Designing a minibinder for a pentatricopeptide repeat protein

How can a binder grip a helical surface that mixes many acidic side chains with polar groups, several lysines and small greasy patches? Polar groups give up water when buried, so they need partners in return. That is the problem posed by this site on a pentatricopeptide repeat-containing protein from Pentapetalae. All structures and binding effects here are inferred by computation, not observed.

Target sequence: MVYVVSLNYMRLSGCQLAKWMLGKGQGTTMGTYDTLLLAFDVDKRVDEAESLWNMILHTHTRSISKRLFSRMISLYDHHNMPEKMIEVFADMEELGVRPDEDTVRRIASAFKKLRQEEKQKLVLRRYMSKWKFVHFQDERVRMRRYLSEDEDSIN

Starting binder, two helices joined by a loop: MSSLEAYAERRERARRKAARELRRLYREYDRQQREIQQKLRKAPDSDLEEIERLYQEALQVSRDFSEKRRRIKKRLREALDQ

Folding the sequences together gives this model.
Amino acid sequence: MVYVVSLNYMRLSGCQLAKWMLGKGQGTTMGTYDTLLLAFDVDKRVDEAESLWNMILHTHTRSISKRLFSRMISLYDHHNMPEKMIEVFADMEELGVRPDEDTVRRIASAFKKLRQEEKQKLVLRRYMSKWKFVHFQDERVRMRRYLSEDEDSIN
Amino acid sequence: MSSLEAYAERRERARRKAARELRRLYREYDRQQREIQQKLRKAPDSDLEEIERLYQEALQVSRDFSEKRRRIKKRLREALDQ
Repeated sequence: MVYVVSLNYMRLSGCQLAKWMLGKGQGTTMGTYDTLLLAFDVDKRVDEAESLWNMILHTHTRSISKRLFSRMISLYDHHNMPEKMIEVFADMEELGVRPDEDTVRRIASAFKKLRQEEKQKLVLRRYMSKWKFVHFQDERVRMRRYLSEDEDSIN
Repeated sequence: MSSLEAYAERRERARRKAARELRRLYREYDRQQREIQQKLRKAPDSDLEEIERLYQEALQVSRDFSEKRRRIKKRLREALDQ
């Protein structure tokens, strides 16, 4: 029986995990970070996920993948933290990382929960403007979606 | 009262202020985490109580960092939305 280090992160004692995380997770890939964030999400260890995320932001700022941004936004969404979702999304935009459709939908919902419907409309317009053309013609194959540009030009 | 130059200057001033605040915040965060890392490296692996205490301290440092960072970025966004 062999334990894989990435599979055992959830089961490590707090002490061993603390030493690894505070030591910057030496030799760790973006895939390992994604697995750890998911583990913390499932175990409802949001503070620990946030601590890991802050370390990633500090250590790897310009190399954070779209997958990790999406993971963190979905984590905050699962735990009903819309303000934090929007802050992660703002960082994503500042770094020029284009969100996928699922992330845009979660962010639009977060703005609605915060009663910021103007910002909800703006994010949908910015990232979903081409969805209508692609979505209706090839829902299972197309990777790009948008709202109709005609909706943005109502009058 | 809205000249394009005055508008641009107000926005640039807000950006510079936020940048300075964030740099100070990141330096403080890095210092605090390095201090905790130093103590953790000195703690014997068998001293589970000390290691747990240091872990909880690191989580608190991270929570404080996140809240302060959020406030700085929120103030900047509000200033840019004027």

Each trial alters the best design so far and is compared with it. Swaps are always in the binder, and the target's residues are marked as such.

Trial 1. What do Leu59Arg, Ser62Asn and Ser66Val do in the second helix? Prediction: The design is far less likely to bind, by the model, and has no reliable pose. Leu59 originally rests against target Glu48, while both serines hydrogen-bond to target Asn54. Valine cannot make that side-chain bond, and asparagine may need too much room.

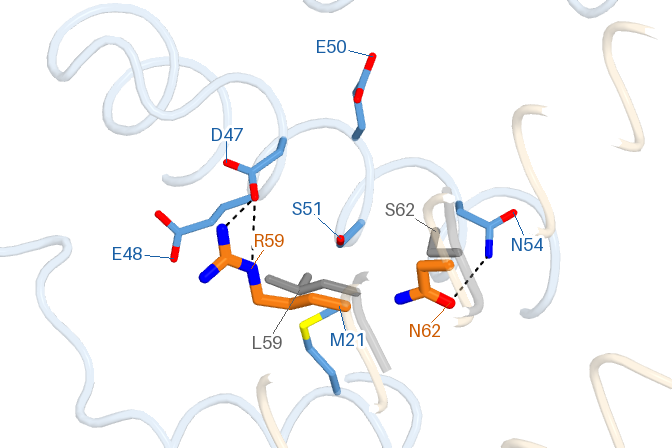
Ser62Asn and Leu59Arg near target Glu48, Ser51 and Asn54, with old side chains gray, new ones orange and target residues blue. In every panel, a dashed line is a polar contact in that particular model; the description keeps to bonds found in a majority of the models.

Trial 2. How do Ile51Tyr, Arg70Lys and Asp81Glu fare? Prediction: They are damaging, and the binder shifts. Tyr51 keeps the contact with target Cys15. Lys70 trades an uneasy closeness to target Lys84 for a salt bridge with target Glu87, and position 81 still has no steady partner. These contacts do not explain the setback.

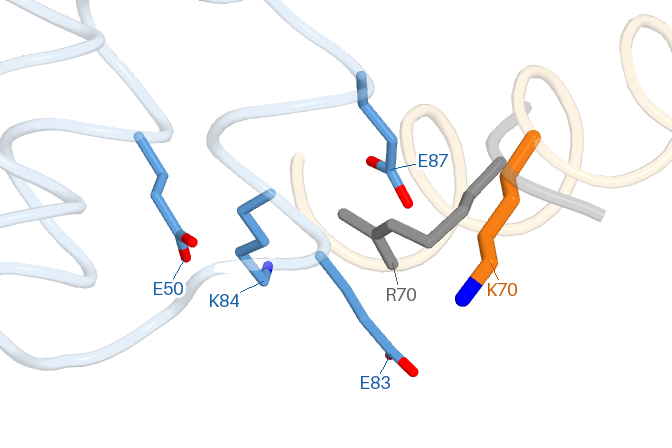
Arg70Lys beside target Lys84 and Glu87.

Trial 3. What about Tyr29Val and Leu40Asp in the first helix? Prediction: The pair is severely damaging, leaving the binder's placement uncertain. Valine may be too short to replace the ring against target His58. Aspartate also brings charge where leucine grazes the nonpolar target residues Ala18 and Leu22.

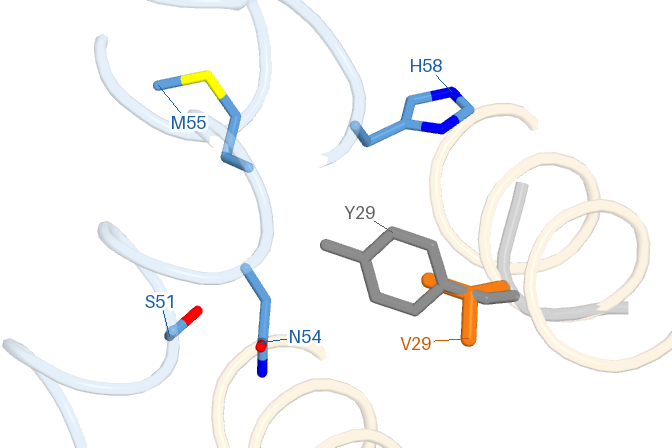
Tyr29Val laid onto the earlier pose, near target Asn54 and His58.

Trial 4. What follows from Tyr29Lys, Glu52Asp and Arg77Phe? Prediction: Binding becomes much less likely, with no dependable pose. Of the original residues, only Tyr29 has a steady contact, with target His58, so losing its flat ring is a plausible cause.

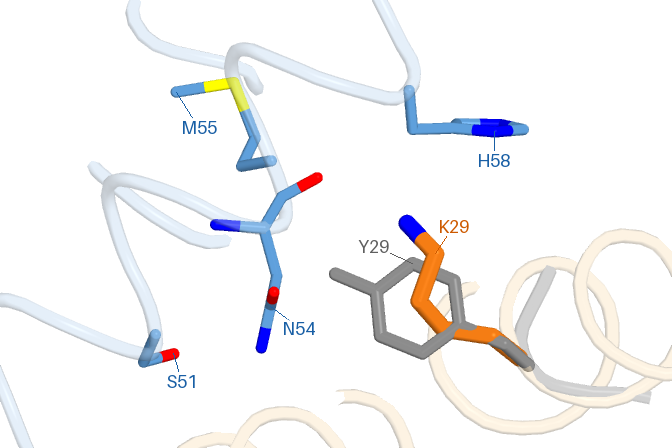
Tyr29Lys laid onto the earlier pose, near target Asn54 and His58.

Trial 5. How does the binder take Leu59Arg, Arg70Lys and Lys73Asn? Prediction: They do heavy damage, and no clear pose emerges. Neutral asparagine cannot replace Lys73's salt bridges to target Asp91 and Glu94. The contacts of Leu59 with target Glu48 and Arg70 with target Glu87 are also at stake.

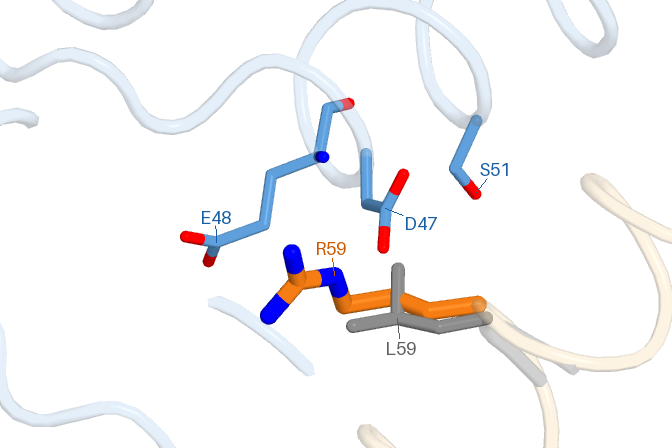
Leu59Arg laid onto the earlier pose, near target Asp47, Glu48 and Ser51.

Trial 6. What is the effect of Leu4Arg, Leu48Asn and Arg77Trp? Prediction: The design is more likely to bind, by the model, and becomes the best design so far. None of the old residues has a steady target contact, nor does Arg4. Asn48 brushes target Cys15 and Trp77 brushes target Lys119, perhaps extending the interface, though such light contacts explain little.

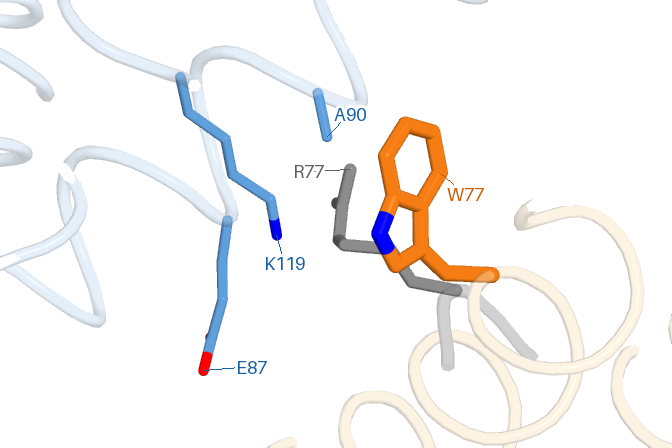
Arg77Trp near target Glu87, Ala90 and Lys119.

Trial 7. What happens with Leu59Ala, Arg70Gln and Lys73Arg? Prediction: The set is strongly damaging and yields no trustworthy pose. Alanine offers target Glu48 less surface, and glutamine forfeits the salt bridge Arg70 now makes with target Glu87. Position 73 stays positive, and its share of the result is unclear.

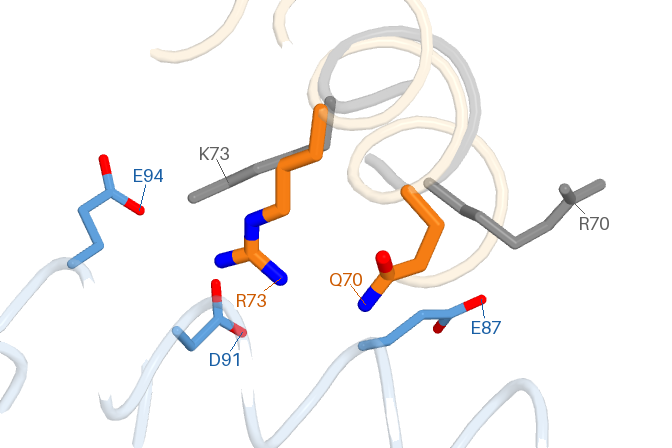
Lys73Arg and Arg70Gln laid onto the earlier pose, near target Glu87, Asp91 and Glu94.

Trial 8. Where do Arg34Leu and Arg63Glu lead? Prediction: The design is much less likely to bind. Arg63 lies against target Asp47 and forms a salt bridge with it, whereas Glu63 holds no steady contact. Position 34 has no lasting partner either way, so the charge reversal is the likelier cause.

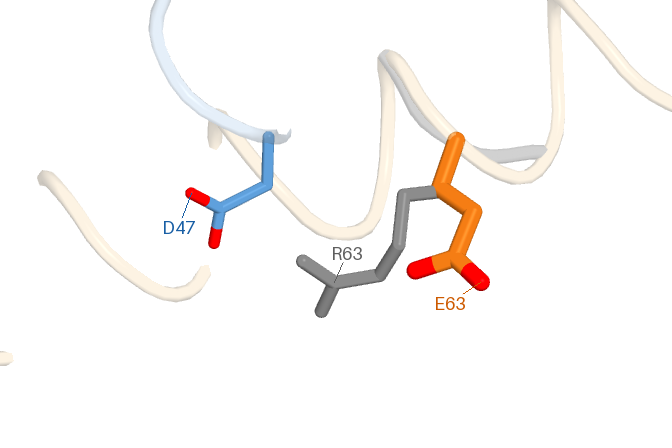
Arg63Glu beside target Asp47.

Trial 9. What comes of Ser62Phe, Arg69Thr and Lys73Asn? Prediction: They are highly damaging, and the pose is unresolved. Phenylalanine probably crowds the spot where Ser62 meets target Ser51 and Asn54. The other swaps remove positive charges that pair with target Asp91 and, for Lys73, target Glu94.

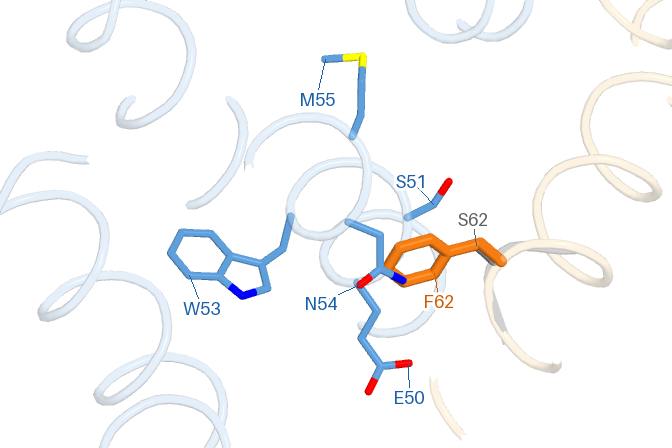
Ser62Phe laid onto the earlier pose, near target Ser51 and Asn54.

Trial 10. How do Leu40Met and Arg70Ser perform? Prediction: The pair is advantageous and is carried forward. Flexible Met40 keeps leucine's current packing on target Lys19 and Leu22 and adds a backbone hydrogen bond to that lysine, as does binder Ala43. Ser70 holds target Glu87 by a hydrogen bond instead of a salt bridge. Binder Tyr29 also gains contact with target Asn54 and a hydrogen bond to target Met55's backbone, suggesting a closer overall fit.

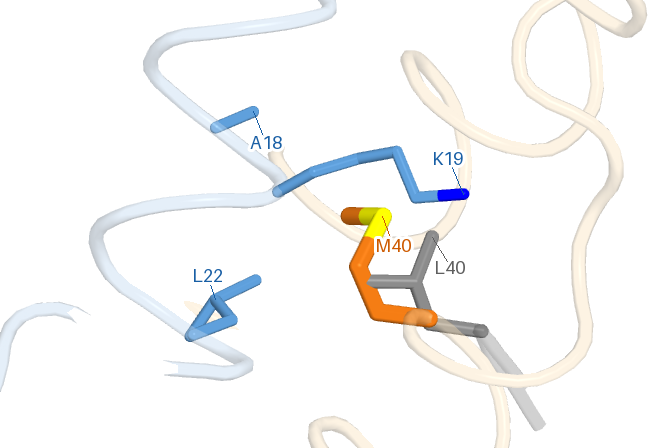
Leu40Met beside target Ala18, Lys19 and Leu22.

Trial 11. What do Ala43Thr, in the loop, and Lys73Arg bring? Prediction: Binding is more likely, by the model, so both stay. Thr43 preserves the backbone bond to target Lys19. Arg73 keeps the bridges to target Asp91 and Glu94 and adds target Glu87, through both a salt bridge and a backbone hydrogen bond. Binder Arg69 moves from target Asp91 to target Asn54, and binder Tyr55 gains target Met21. Arginine's broad charged tip may suit this acidic cluster, but since it also appears in trial 7, its neighbors probably matter.

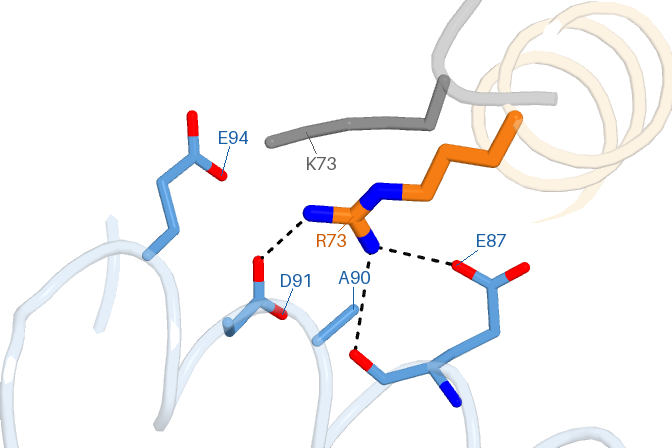
Lys73Arg among target Glu87, Asp91 and Glu94.

Trial 12. What results from Gln37Glu, Glu52Leu and Arg69Lys? Prediction: They are tolerated, with no real change, and are not kept. Position 37 moves from target Leu22 to target Lys24, and Leu52 finds new packing on target Gly14 and Cys15. Lys69 exchanges a hydrogen bond to target Asn54 for a bridge to target Asp91. Gains and losses may cancel.

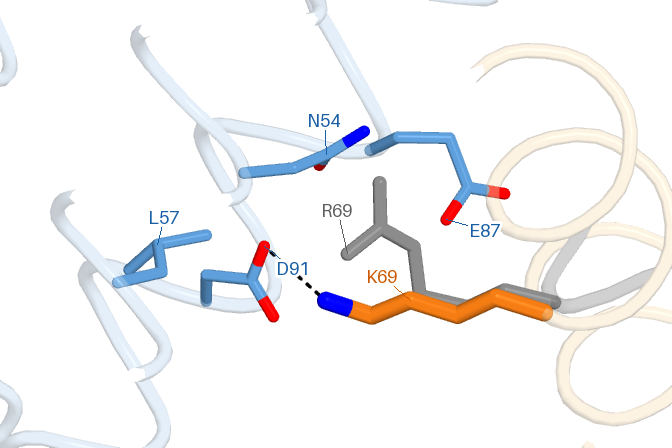
Arg69Lys near target Asn54 and Asp91.

Trial 13. How does the design respond to Arg73Asp and Trp77Leu? Prediction: It is far less likely to bind. Asp73 loses the salt bridges and puts negative charge near target Glu87. Trp77 by now lies on target Ile86 and Ala90, whereas the smaller leucine only grazes target Lys119. Repulsion and lost packing could both contribute.

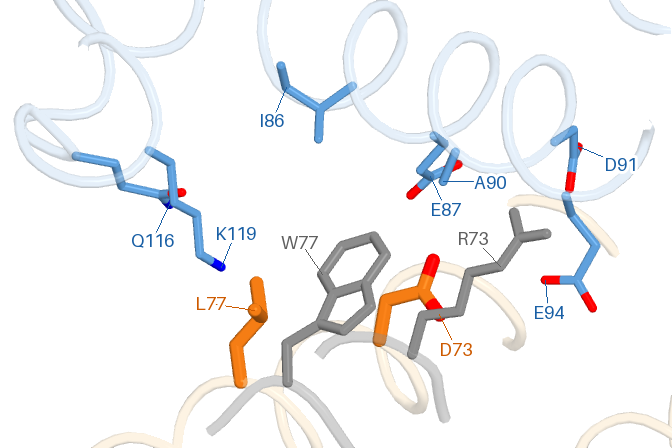
Arg73Asp and Trp77Leu near target Ile86, Glu87, Ala90 and Lys119.

Trial 14. What about Ala58Met, Ser62Leu and Trp77Asn? Prediction: The damage is large, with no credible pose. Bulkier residues may not fit where Ala58 meets target Leu22 and Ser62 bonds to target Asn54. Small, polar asparagine is also a poor substitute for tryptophan on target Ile86 and Ala90.

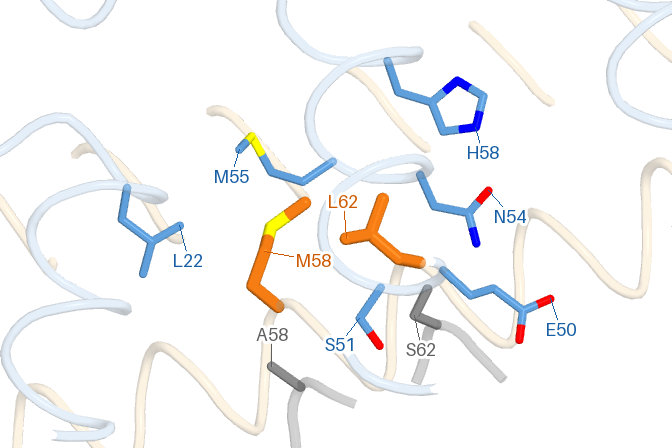
Ser62Leu and Ala58Met near target Leu22, Ser51 and Asn54.

Trial 15. How do Pro44Lys, Ser62Thr and Arg63Tyr fare? Prediction: Binding is much less likely, and the placement is doubtful. Tyrosine cannot form Arg63's salt bridge with target Asp47. Threonine keeps a hydroxyl but adds a branch beside target Ser51, while the loop gains a positive charge where proline skims target Lys19.

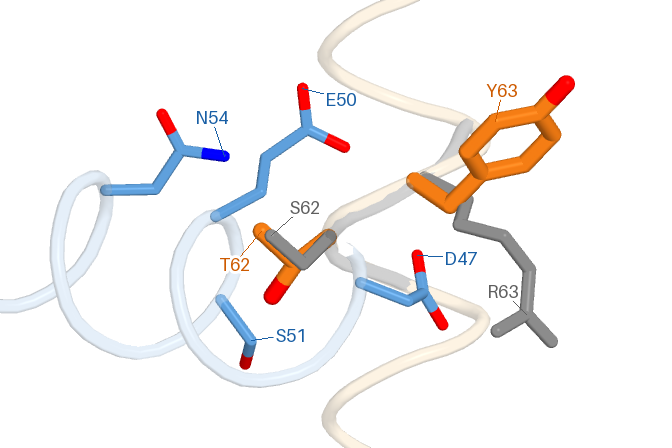
Ser62Thr and Arg63Tyr laid onto the earlier pose, near target Asp47, Ser51 and Asn54.

Trial 16. What do Tyr55Ile, Ser66Asp and Arg69Phe do? Prediction: They are very damaging, and no convincing pose remains. Tyr55 covers target Ala18 and Met21 while hydrogen-bonding to target Glu48, a double role isoleucine cannot fill. The other swaps replace two hydrogen-bond partners of target Asn54 with an acid and a nonpolar ring.

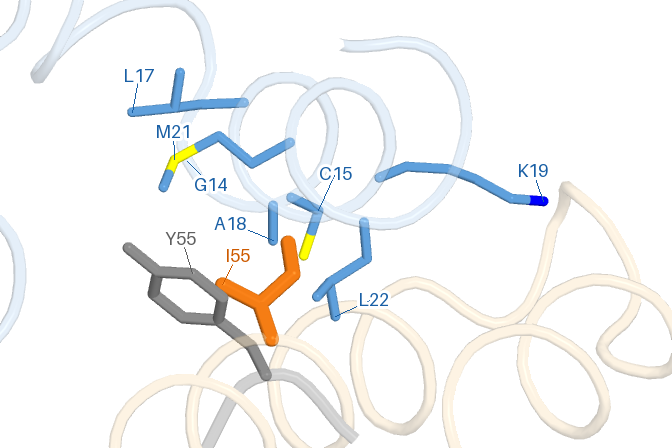
Tyr55Ile laid onto the earlier pose, near target Ala18 and Met21.

Trial 17. What is the effect of Tyr29Arg, Pro44Ile and Ser62Gln? Prediction: The design is far less likely to bind, by the model. Arg29 merely brushes target Asn54 and His58 and loses the bond to target Met55, while binder Asp30 lets go of that histidine. Gln62 touches target Asn54 without serine's hydrogen bond. Ile44's new packing on target Lys19 and Leu22 apparently cannot compensate.

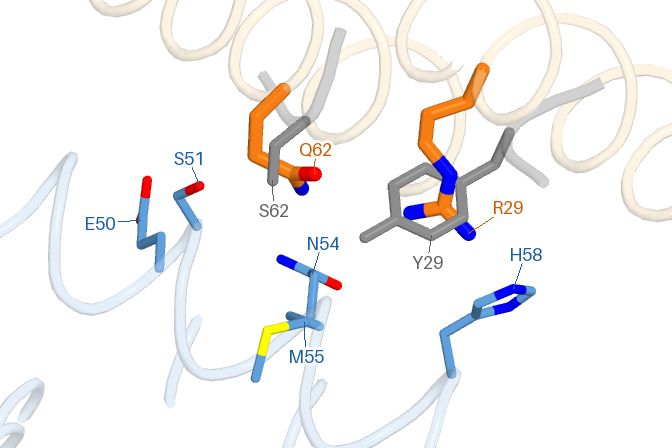
Ser62Gln and Tyr29Arg near target Ser51, Asn54 and His58.

The best design overall comes from trial 11 and carries Leu4Arg, Leu40Met, Ala43Thr, Leu48Asn, Arg70Ser, Lys73Arg and Arg77Trp. It is predicted to be far more likely to bind than the start, with a confidently modelled interface.

Final sequence: MSSREAYAERRERARRKAARELRRLYREYDRQQREIQQKMRKTPDSDNEEIERLYQEALQVSRDFSEKRSRIRKRLWEALDQ

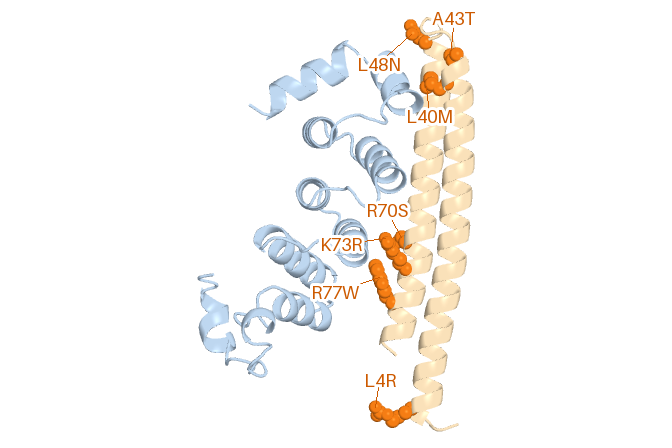
The final complex, with the target pale blue, the binder pale orange and side chains that differ from the start as orange spheres.

What does this target want from a binder? Swaps always come in groups, so individual roles are inferred. The predictions favor positive side chains facing the acids: binder Arg63 at target Asp47, and binder Arg73 at target Glu87, Asp91 and Glu94. They favor small hydrogen-bonding residues, with binder Ser62 and Ser66 at target Asn54 and binder Ser70 at target Glu87.

For packing, they favor binder Tyr29 on target His58, Met40 on target Lys19 and Leu22, Tyr55 on target Ala18 and Met21, Leu59 on target Glu48, and Trp77 on target Ile86 and Ala90. They argue against acids at binder positions 40, 63 and 73, against losing the tyrosines or Leu59, and against enlarging Ser62, since every variant that does so is predicted to be much worse.